Student: The target is a DUF3883 domain-containing protein: SENESNFGFPDYETRKKIEDAAVAYVRQHYQGLGYRVDSKETQNVGYDLEVADSSTGEIVGRVEVKGTSQQVPAFYITRNERSSAQVLDAWKLAIVTNAIDEPTMQILSADEMEAAFEFTEIAWRCLPR

The starting antibody Fv, numbered sequentially along each chain, is: VH: EVQLQQSGPELVKPGASVKMSCKASGYTIDKSFLHWVKQKPGQGLEWIGYIYASFGLIKYNEKFKGKATLTSDKSSSTAYMELSSLTSEDSAVYYCARLDDEDYWGQGTLVTVSA VL: DIVMTQSPATLSVTPGDRVSLSCRASQSIYNRLHWYRQKSHESPRLLIKYASTLVSGIPSRFSGSGSGSDFTLSINSVEPEDVGVYYCQNSLGGLATFGSGTKLEIK

In silico complex, binder last:
Amino acid sequence: SENESNFGFPDYETRKKIEDAAVAYVRQHYQGLGYRVDSKETQNVGYDLEVADSSTGEIVGRVEVKGTSQQVPAFYITRNERSSAQVLDAWKLAIVTNAIDEPTMQILSADEMEAAFEFTEIAWRCLPR
Amino acid sequence: EVQLQQSGPELVKPGASVKMSCKASGYTIDKSFLHWVKQKPGQGLEWIGYIYASFGLIKYNEKFKGKATLTSDKSSSTAYMELSSLTSEDSAVYYCARLDDEDYWGQGTLVTVSA
Amino acid sequence: DIVMTQSPATLSVTPGDRVSLSCRASQSIYNRLHWYRQKSHESPRLLIKYASTLVSGIPSRFSGSGSGSDFTLSINSVEPEDVGVYYCQNSLGGLATFGSGTKLEIK
Repeated sequence: SENESNFGFPDYETRKKIEDAAVAYVRQHYQGLGYRVDSKETQNVGYDLEVADSSTGEIVGRVEVKGTSQQVPAFYITRNERSSAQVLDAWKLAIVTNAIDEPTMQILSADEMEAAFEFTEIAWRCLPR
Repeated sequence: EVQLQQSGPELVKPGASVKMSCKASGYTIDKSFLHWVKQKPGQGLEWIGYIYASFGLIKYNEKFKGKATLTSDKSSSTAYMELSSLTSEDSAVYYCARLDDEDYWGQGTLVTVSA
Repeated sequence: DIVMTQSPATLSVTPGDRVSLSCRASQSIYNRLHWYRQKSHESPRLLIKYASTLVSGIPSRFSGSGSGSDFTLSINSVEPEDVGVYYCQNSLGGLATFGSGTKLEIK
């Protein structure tokens, strides 16, 4: 059950369900436009989907997918993912809101992401007891 | 099939204001950055600013702060730019544009400021 | 503010010539450099995105190179239809700063 977390985050199963739904939605979007879409989720490459022109094979999108079950397009991004956005060609952020129910999507370039969102670092100062 | 259709030419007097429109079809206008660009006759392209209405985000080139005001209306899928305190320096073609991986430009709105 | 400087301002060529158009940014913009062509009485059209990626439908005689602050648009063999003004555009930070343009003419 996704509502059992005591630490302010949904449990793993809930987060995975939302992520899978968001990735599926973005994949269907690009496939509906006629693109080839390959998953890169299991490779440490800094994005989830690789989108290519079906006729030329040219990569037109390296898409990081962020999903939420809520209407507010807030998300968490790792330092590595944010850094990858700055150097990877054709990198995109796809934000899926209402991911489990009537989903909607916004697609941003790396520079648009930096312009559109306020980034708050989450860190712990770890001292010996 | 994204299209941006701009309002027709304007002939206006110095000191007046003008408000032009940019109607989007084929997408939801508030879910992408929409840029505005000025081009004086025979001259280059000059960025005015952008609006990303989903987030209430508006940014202006410093040269156009106080001159241009960007707004949008989601229900009519229309973005607007208002130019105030017009002078002859404001006579130009004004474009709205989406400038991401695939560019989409309006056809331009000619503004002529004449006494 | 990042200033985009293009050179030359005007380039007069003969069909078949190989040409190079220069764009320089006042500071590094990485690969956030895009090239447009504007034909007379038309809106600009994107040719090259992210410094070197050719846009679908644009002839292969066009190519782009460079990174950081120095960028080049090349036309391998100019054709009469290539007449127009070419603009480079910086998109770093979500902006859309244009260079002054290079006018390409046929002799």

All structures and binding effects here are computed, not measured.

How would you categorise aspartate in place of light Ser91?

Tutor: As strongly affinity-reducing in the prediction. Serine only grazes the target's Asp111, and the variant has no reliable pose. Repulsion between the aspartates is a plausible cause.

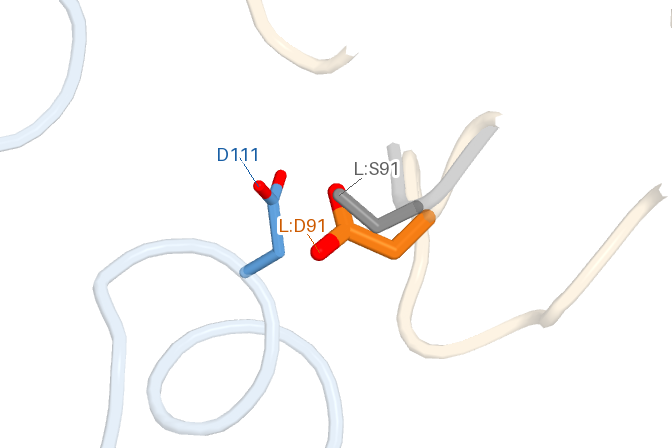
Aspartate in place of light Ser91 near target Asp111, overlaid on the parent pose, with the old side chain gray, the new orange and the target blue. In every panel, a dashed line is a polar contact in that particular model; some don't hold up in repeat predictions, and the text doesn't count them.

Student: How does arginine in place of light Gly94 affect the bound state?

Tutor: It is predicted to be greatly destabilised. Glycine lies at the fringe of target Asp111, so a positive charge might seem welcome, but no dependable pose emerges. The loop may need glycine's smallness or flexibility.

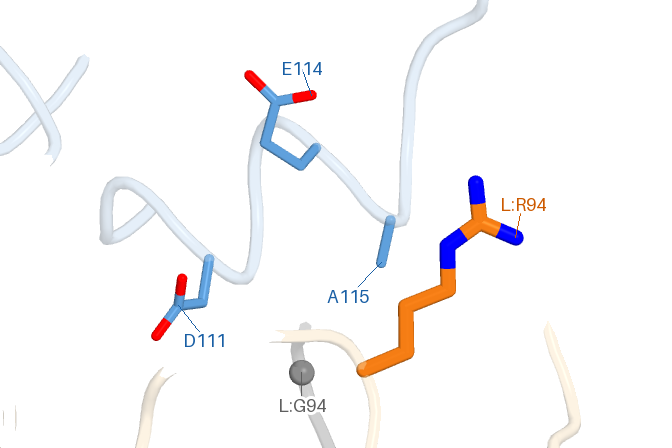
Arginine in place of light Gly94, with target Asp111, Glu114 and Ala115.

Student: If I introduce leucine in place of heavy Asp101, does binding go down?

Tutor: No, predicted binding goes up. Aspartate forms a salt bridge with target Lys92, whereas leucine packs against Lys92, Ile107, Leu108 and Ser109. Heavy Phe33 also reaches target Ala116, and heavy Asp100 gains a hydrogen bond to Ser109, though it nears the like-charged Asp111. Covering these strand residues seems worth more than the charge pair. Leucine joins the parent sequence.

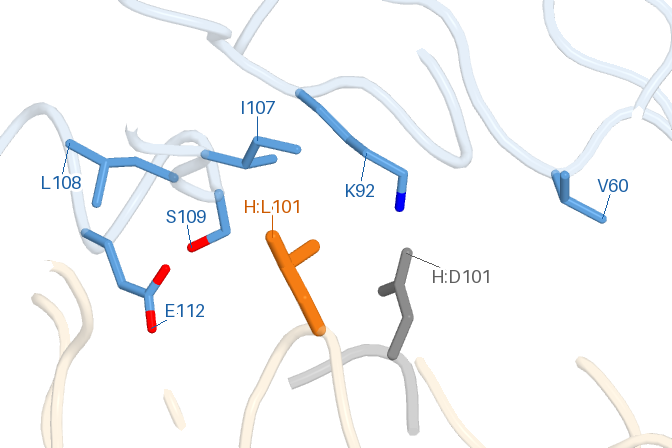
Leucine in place of heavy Asp101, with target Lys92, Ile107, Leu108 and Ser109.

Student: What happens with tyrosine in place of light Gly93?

Tutor: Modelled binding gets weaker. The backbone hydrogen bond to target Asp111 survives, but heavy Phe33, Tyr52 and Leu101 lose their packing on target Leu108, Ala116 and Lys92, respectively. The bulky ring may shift how the antibody sits.

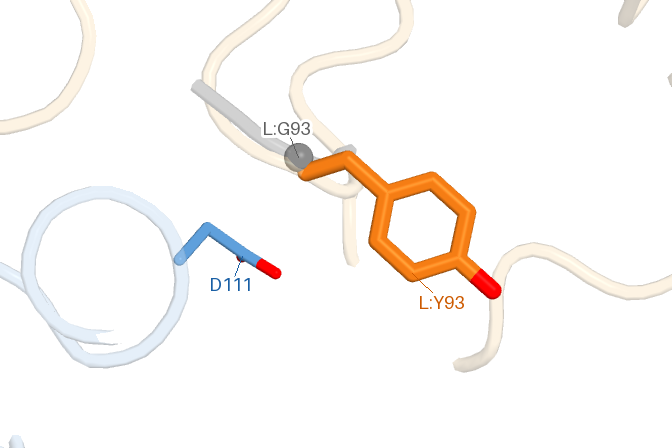
Tyrosine in place of light Gly93, with target Asp111.

Student: Which category fits leucine in place of heavy Ser54?

Tutor: Affinity-neutral, as computed. Serine's hydrogen bond to target Gln106 gives way to packing on that residue, while heavy Tyr52 loses its own bond to Gln106 and its contact with Leu108. The new packing may offset those losses.

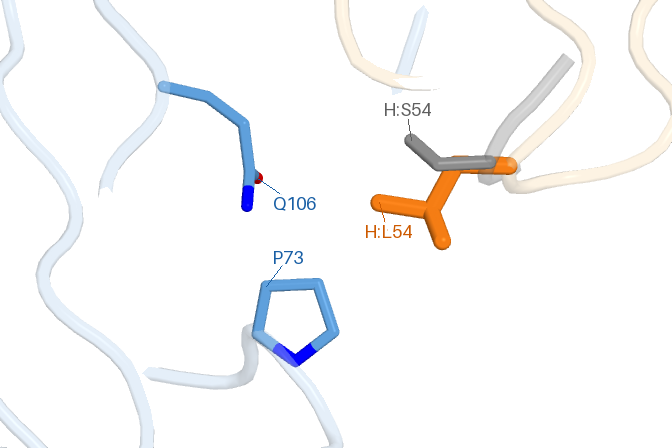
Leucine in place of heavy Ser54, with target Pro73 and Gln106.

Student: How would you characterise the impact of tyrosine in place of heavy Phe33?

Tutor: The modelled complex is destabilised. Phenylalanine rests against target Leu108, Glu112, Ala115 and Ala116. Tyrosine hydrogen-bonds to the backbone of Glu112 and Ala116 but keeps only the Glu112 packing. Accommodating the hydroxyl apparently costs more than it returns.

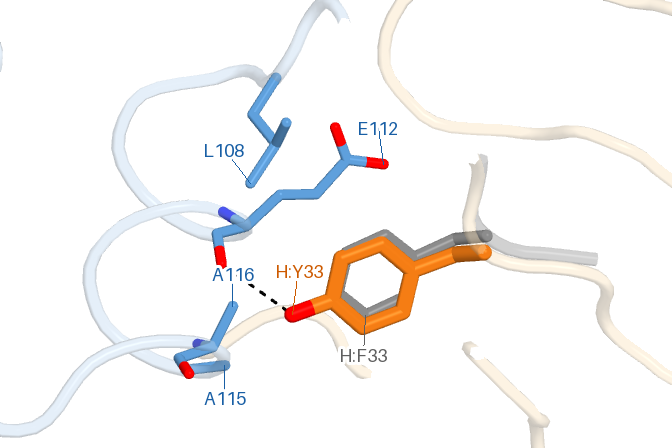
Tyrosine in place of heavy Phe33, with target Leu108, Glu112, Ala115 and Ala116.

Student: Does binding go down with asparagine in place of heavy Phe33?

Tutor: Yes, it is predicted to drop sharply, leaving no trustworthy pose. A small polar amide probably cannot replace the ring on this largely nonpolar patch.

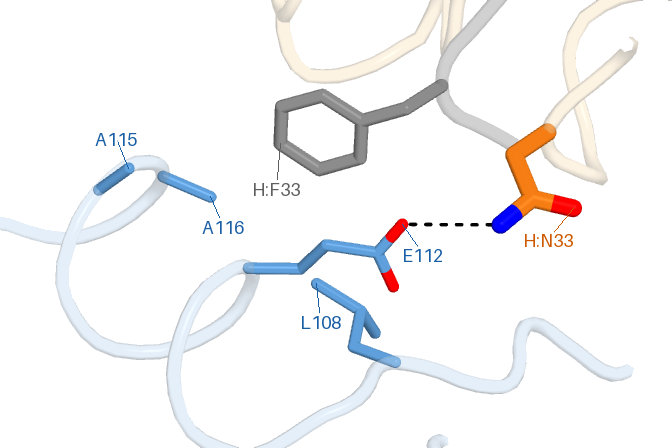
Asparagine in place of heavy Phe33, with target Leu108, Glu112, Ala115 and Ala116.

Student: What if we go with arginine in place of heavy Ser54?

Tutor: Expected binding is roughly unchanged. Arginine still hydrogen-bonds to target Gln106, and adds packing on Gln106 and Pro73 and a bond to the Gln71 backbone. Immobilising a long, flexible side chain may cancel those gains.

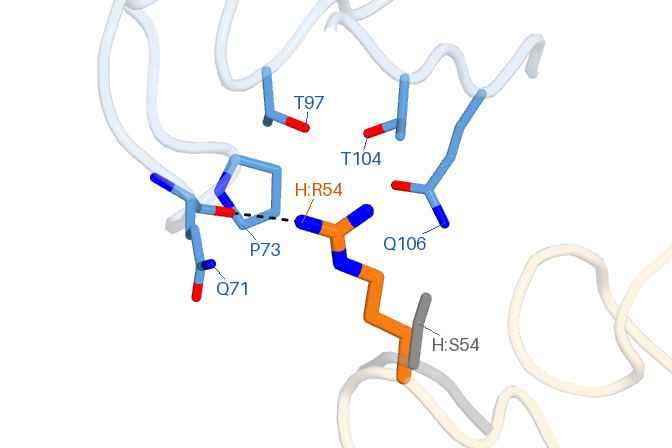
Arginine in place of heavy Ser54, with target Gln71, Pro73 and Gln106.

Student: How would you categorise isoleucine in place of heavy Leu101?

Tutor: As affinity-neutral in the prediction. It covers the same target residues, Lys92, Ile107, Leu108 and Ser109, although heavy Phe33 and Tyr52 slip off Leu108. Either aliphatic shape seems to serve, and the parent sequence keeps leucine.

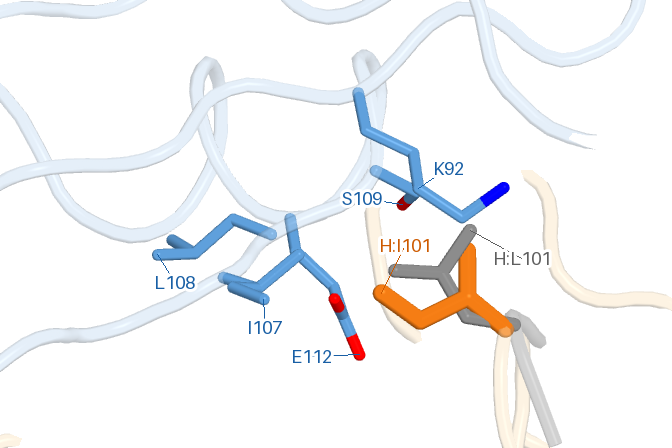
Isoleucine in place of heavy Leu101, with target Lys92, Ile107, Leu108 and Ser109.

Student: What does serine in place of light Arg32 do to the bound state?

Tutor: It is predicted to destabilise it. Arginine hydrogen-bonds to target Gln86, including its backbone, and both packs on and forms a salt bridge with Asp111. Serine manages only a hydrogen bond to Asp111. Light Ser91 gains one there too, but light Gly93 loses its own, and heavy-chain packing rearranges. Arginine's reach and charge both appear useful.

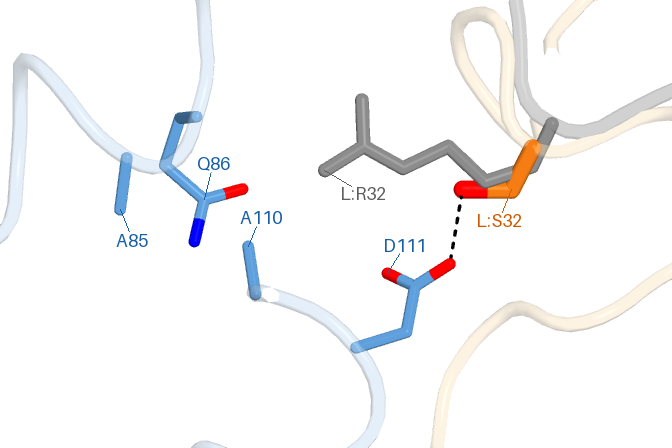
Serine in place of light Arg32, with target Gln86 and Asp111.

Student: If I introduce phenylalanine in place of light Tyr50, does binding go down?

Tutor: Yes, computed binding drops. Tyrosine only brushes target Ser109, and phenylalanine makes no consistent contact. The hydroxyl seems to matter, but so faint a contact doesn't explain why.

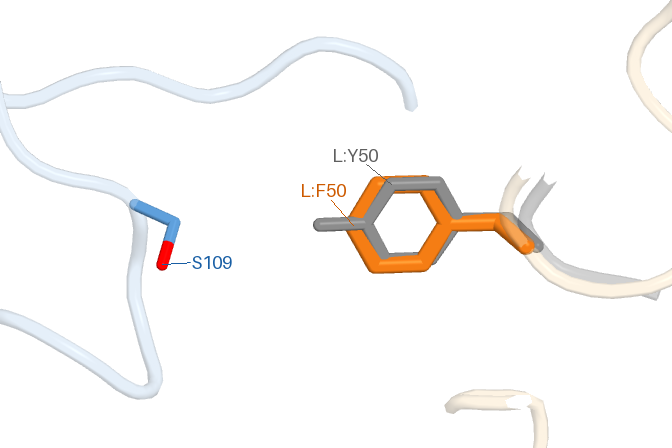
Phenylalanine in place of light Tyr50, with target Ser109.

Student: What happens with lysine in place of heavy Leu101?

Tutor: Predicted binding weakens. Lysine still packs on target Ile107, Leu108 and Ser109, and adds a salt bridge to Glu112 and a hydrogen bond to the Ile107 backbone. However, the Lys92 contact goes, and heavy Phe33 leaves Leu108. Since aspartate also trails leucine, partly burying either charge here is probably costly.

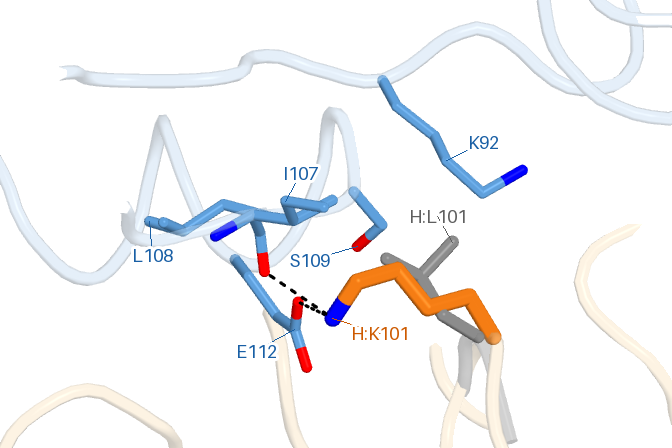
Lysine in place of heavy Leu101, with target Lys92, Ile107, Leu108, Ser109 and Glu112.

Student: Which category fits isoleucine in place of heavy Phe55?

Tutor: Affinity-enhancing, as modelled. Phenylalanine touches target Pro73, Ala116 and Phe117, while isoleucine keeps just Pro73 and Ala116. The contacts don't account for the gain, though the smaller side chain may fit more easily. This mutation enters the parent sequence.

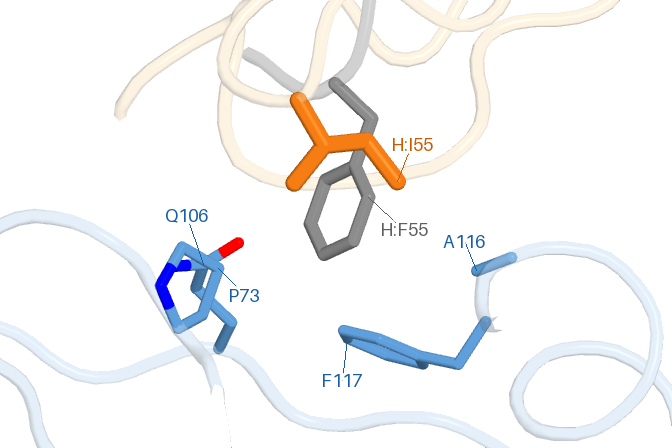
Isoleucine in place of heavy Phe55, with target Pro73, Ala116 and Phe117.

Student: How does isoleucine in place of heavy Phe33 affect the bound state?

Tutor: It is severely destabilised in the prediction, with no credible pose. Hydrophobicity alone looks insufficient. Taken with tyrosine and asparagine, this suggests that spanning target Leu108 and the neighbouring helix takes a flat, nonpolar ring.

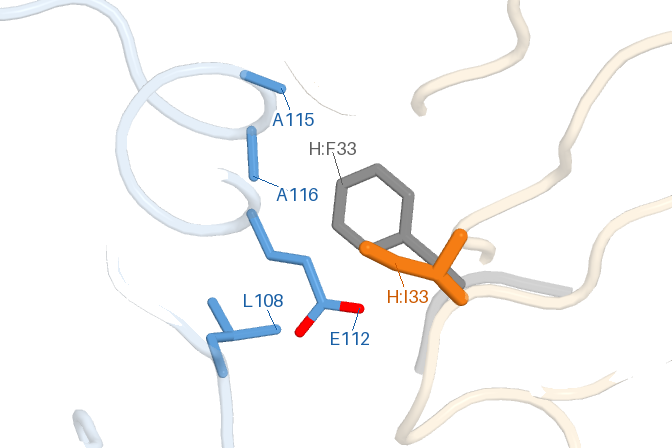
Isoleucine in place of heavy Phe33, overlaid on the parent pose, with target Leu108, Glu112, Ala115 and Ala116.

Student: Does binding go down with leucine in place of heavy Lys31?

Tutor: No, it is expected to go up. Lysine packs on target Gln106 without forming a salt bridge. Leucine keeps that contact and adds Thr104, so an uncharged side chain probably suits this strand better. The parent sequence takes this mutation.

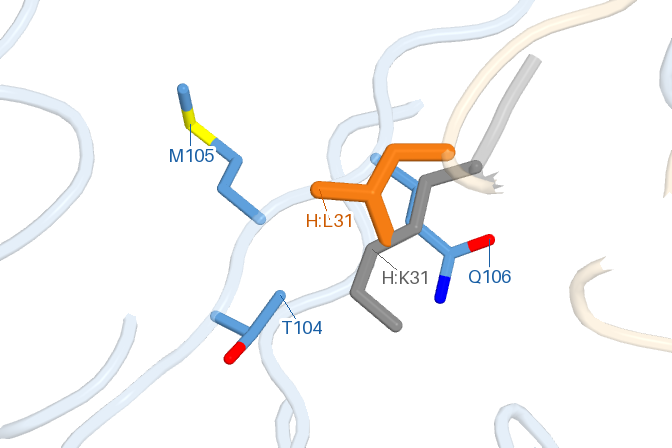
Leucine in place of heavy Lys31, with target Thr104, Met105 and Gln106.

Student: What if we go with serine in place of heavy Asp100?

Tutor: Predicted binding stays about the same. Aspartate hydrogen-bonds to target Ser109 and packs on Glu112, but sits close to the negative charges of Asp111 and Glu112. Serine merely skims Ser109 and Glu112, so lost contacts and relieved repulsion may balance. Aspartate stays.

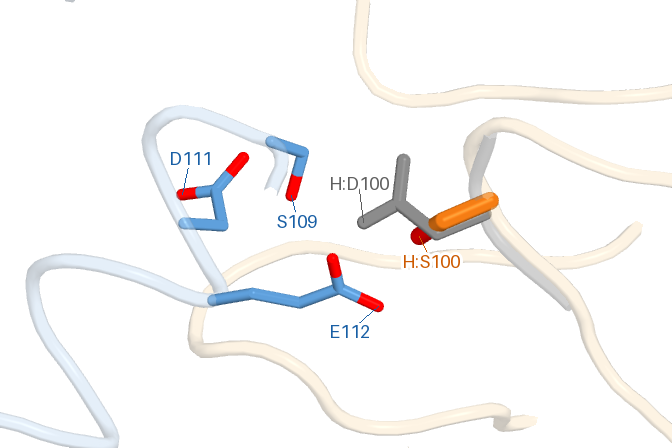
Serine in place of heavy Asp100, with target Ser109, Asp111 and Glu112.

Student: Which design comes out best overall?

Tutor: The one carrying heavy Leu31, Ile55 and Leu101, with the light chain unchanged. Its interface is confidently modelled, and its predicted binding is far better than at the start: VH: EVQLQQSGPELVKPGASVKMSCKASGYTIDLSFLHWVKQKPGQGLEWIGYIYASIGLIKYNEKFKGKATLTSDKSSSTAYMELSSLTSEDSAVYYCARLDLEDYWGQGTLVTVSA VL: DIVMTQSPATLSVTPGDRVSLSCRASQSIYNRLHWYRQKSHESPRLLIKYASTLVSGIPSRFSGSGSGSDFTLSINSVEPEDVGVYYCQNSLGGLATFGSGTKLEIK

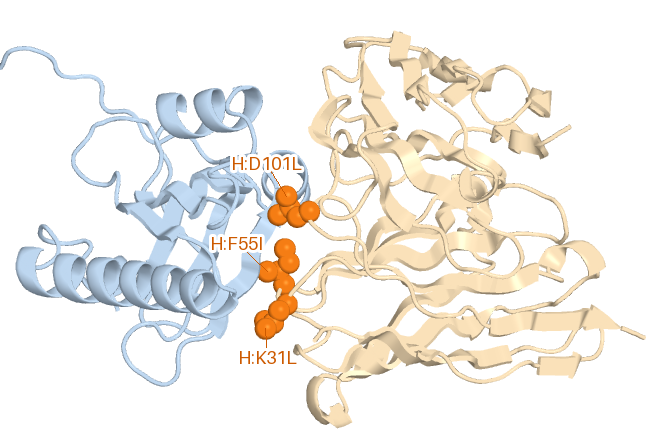
The final complex, with the target pale blue, the binder pale orange and the mutated side chains as orange spheres.

Student: So what does this target want from a binder?

Tutor: The predictions favor nonpolar packing from the heavy chain: phenylalanine at 33 against target Leu108 and the adjacent helix, leucine or isoleucine at 101 over Lys92 and Ile107 to Ser109, leucine at 31 on Thr104 and Gln106, and isoleucine at 55 on Pro73 and Ala116. Heavy Tyr52 and Leu57 complete that surface, though neither is varied, while heavy 54 and 100 tolerate the substitutions tried.

On the light chain, they favor Arg32 to engage target Gln86 and Asp111, along with Tyr50 and the small Ser91, Gly93 and Gly94. They disfavor an acid at light 91, bulk at light 93 or 94, charge at heavy 101, and trading away heavy Phe33, even for extra hydrogen bonds.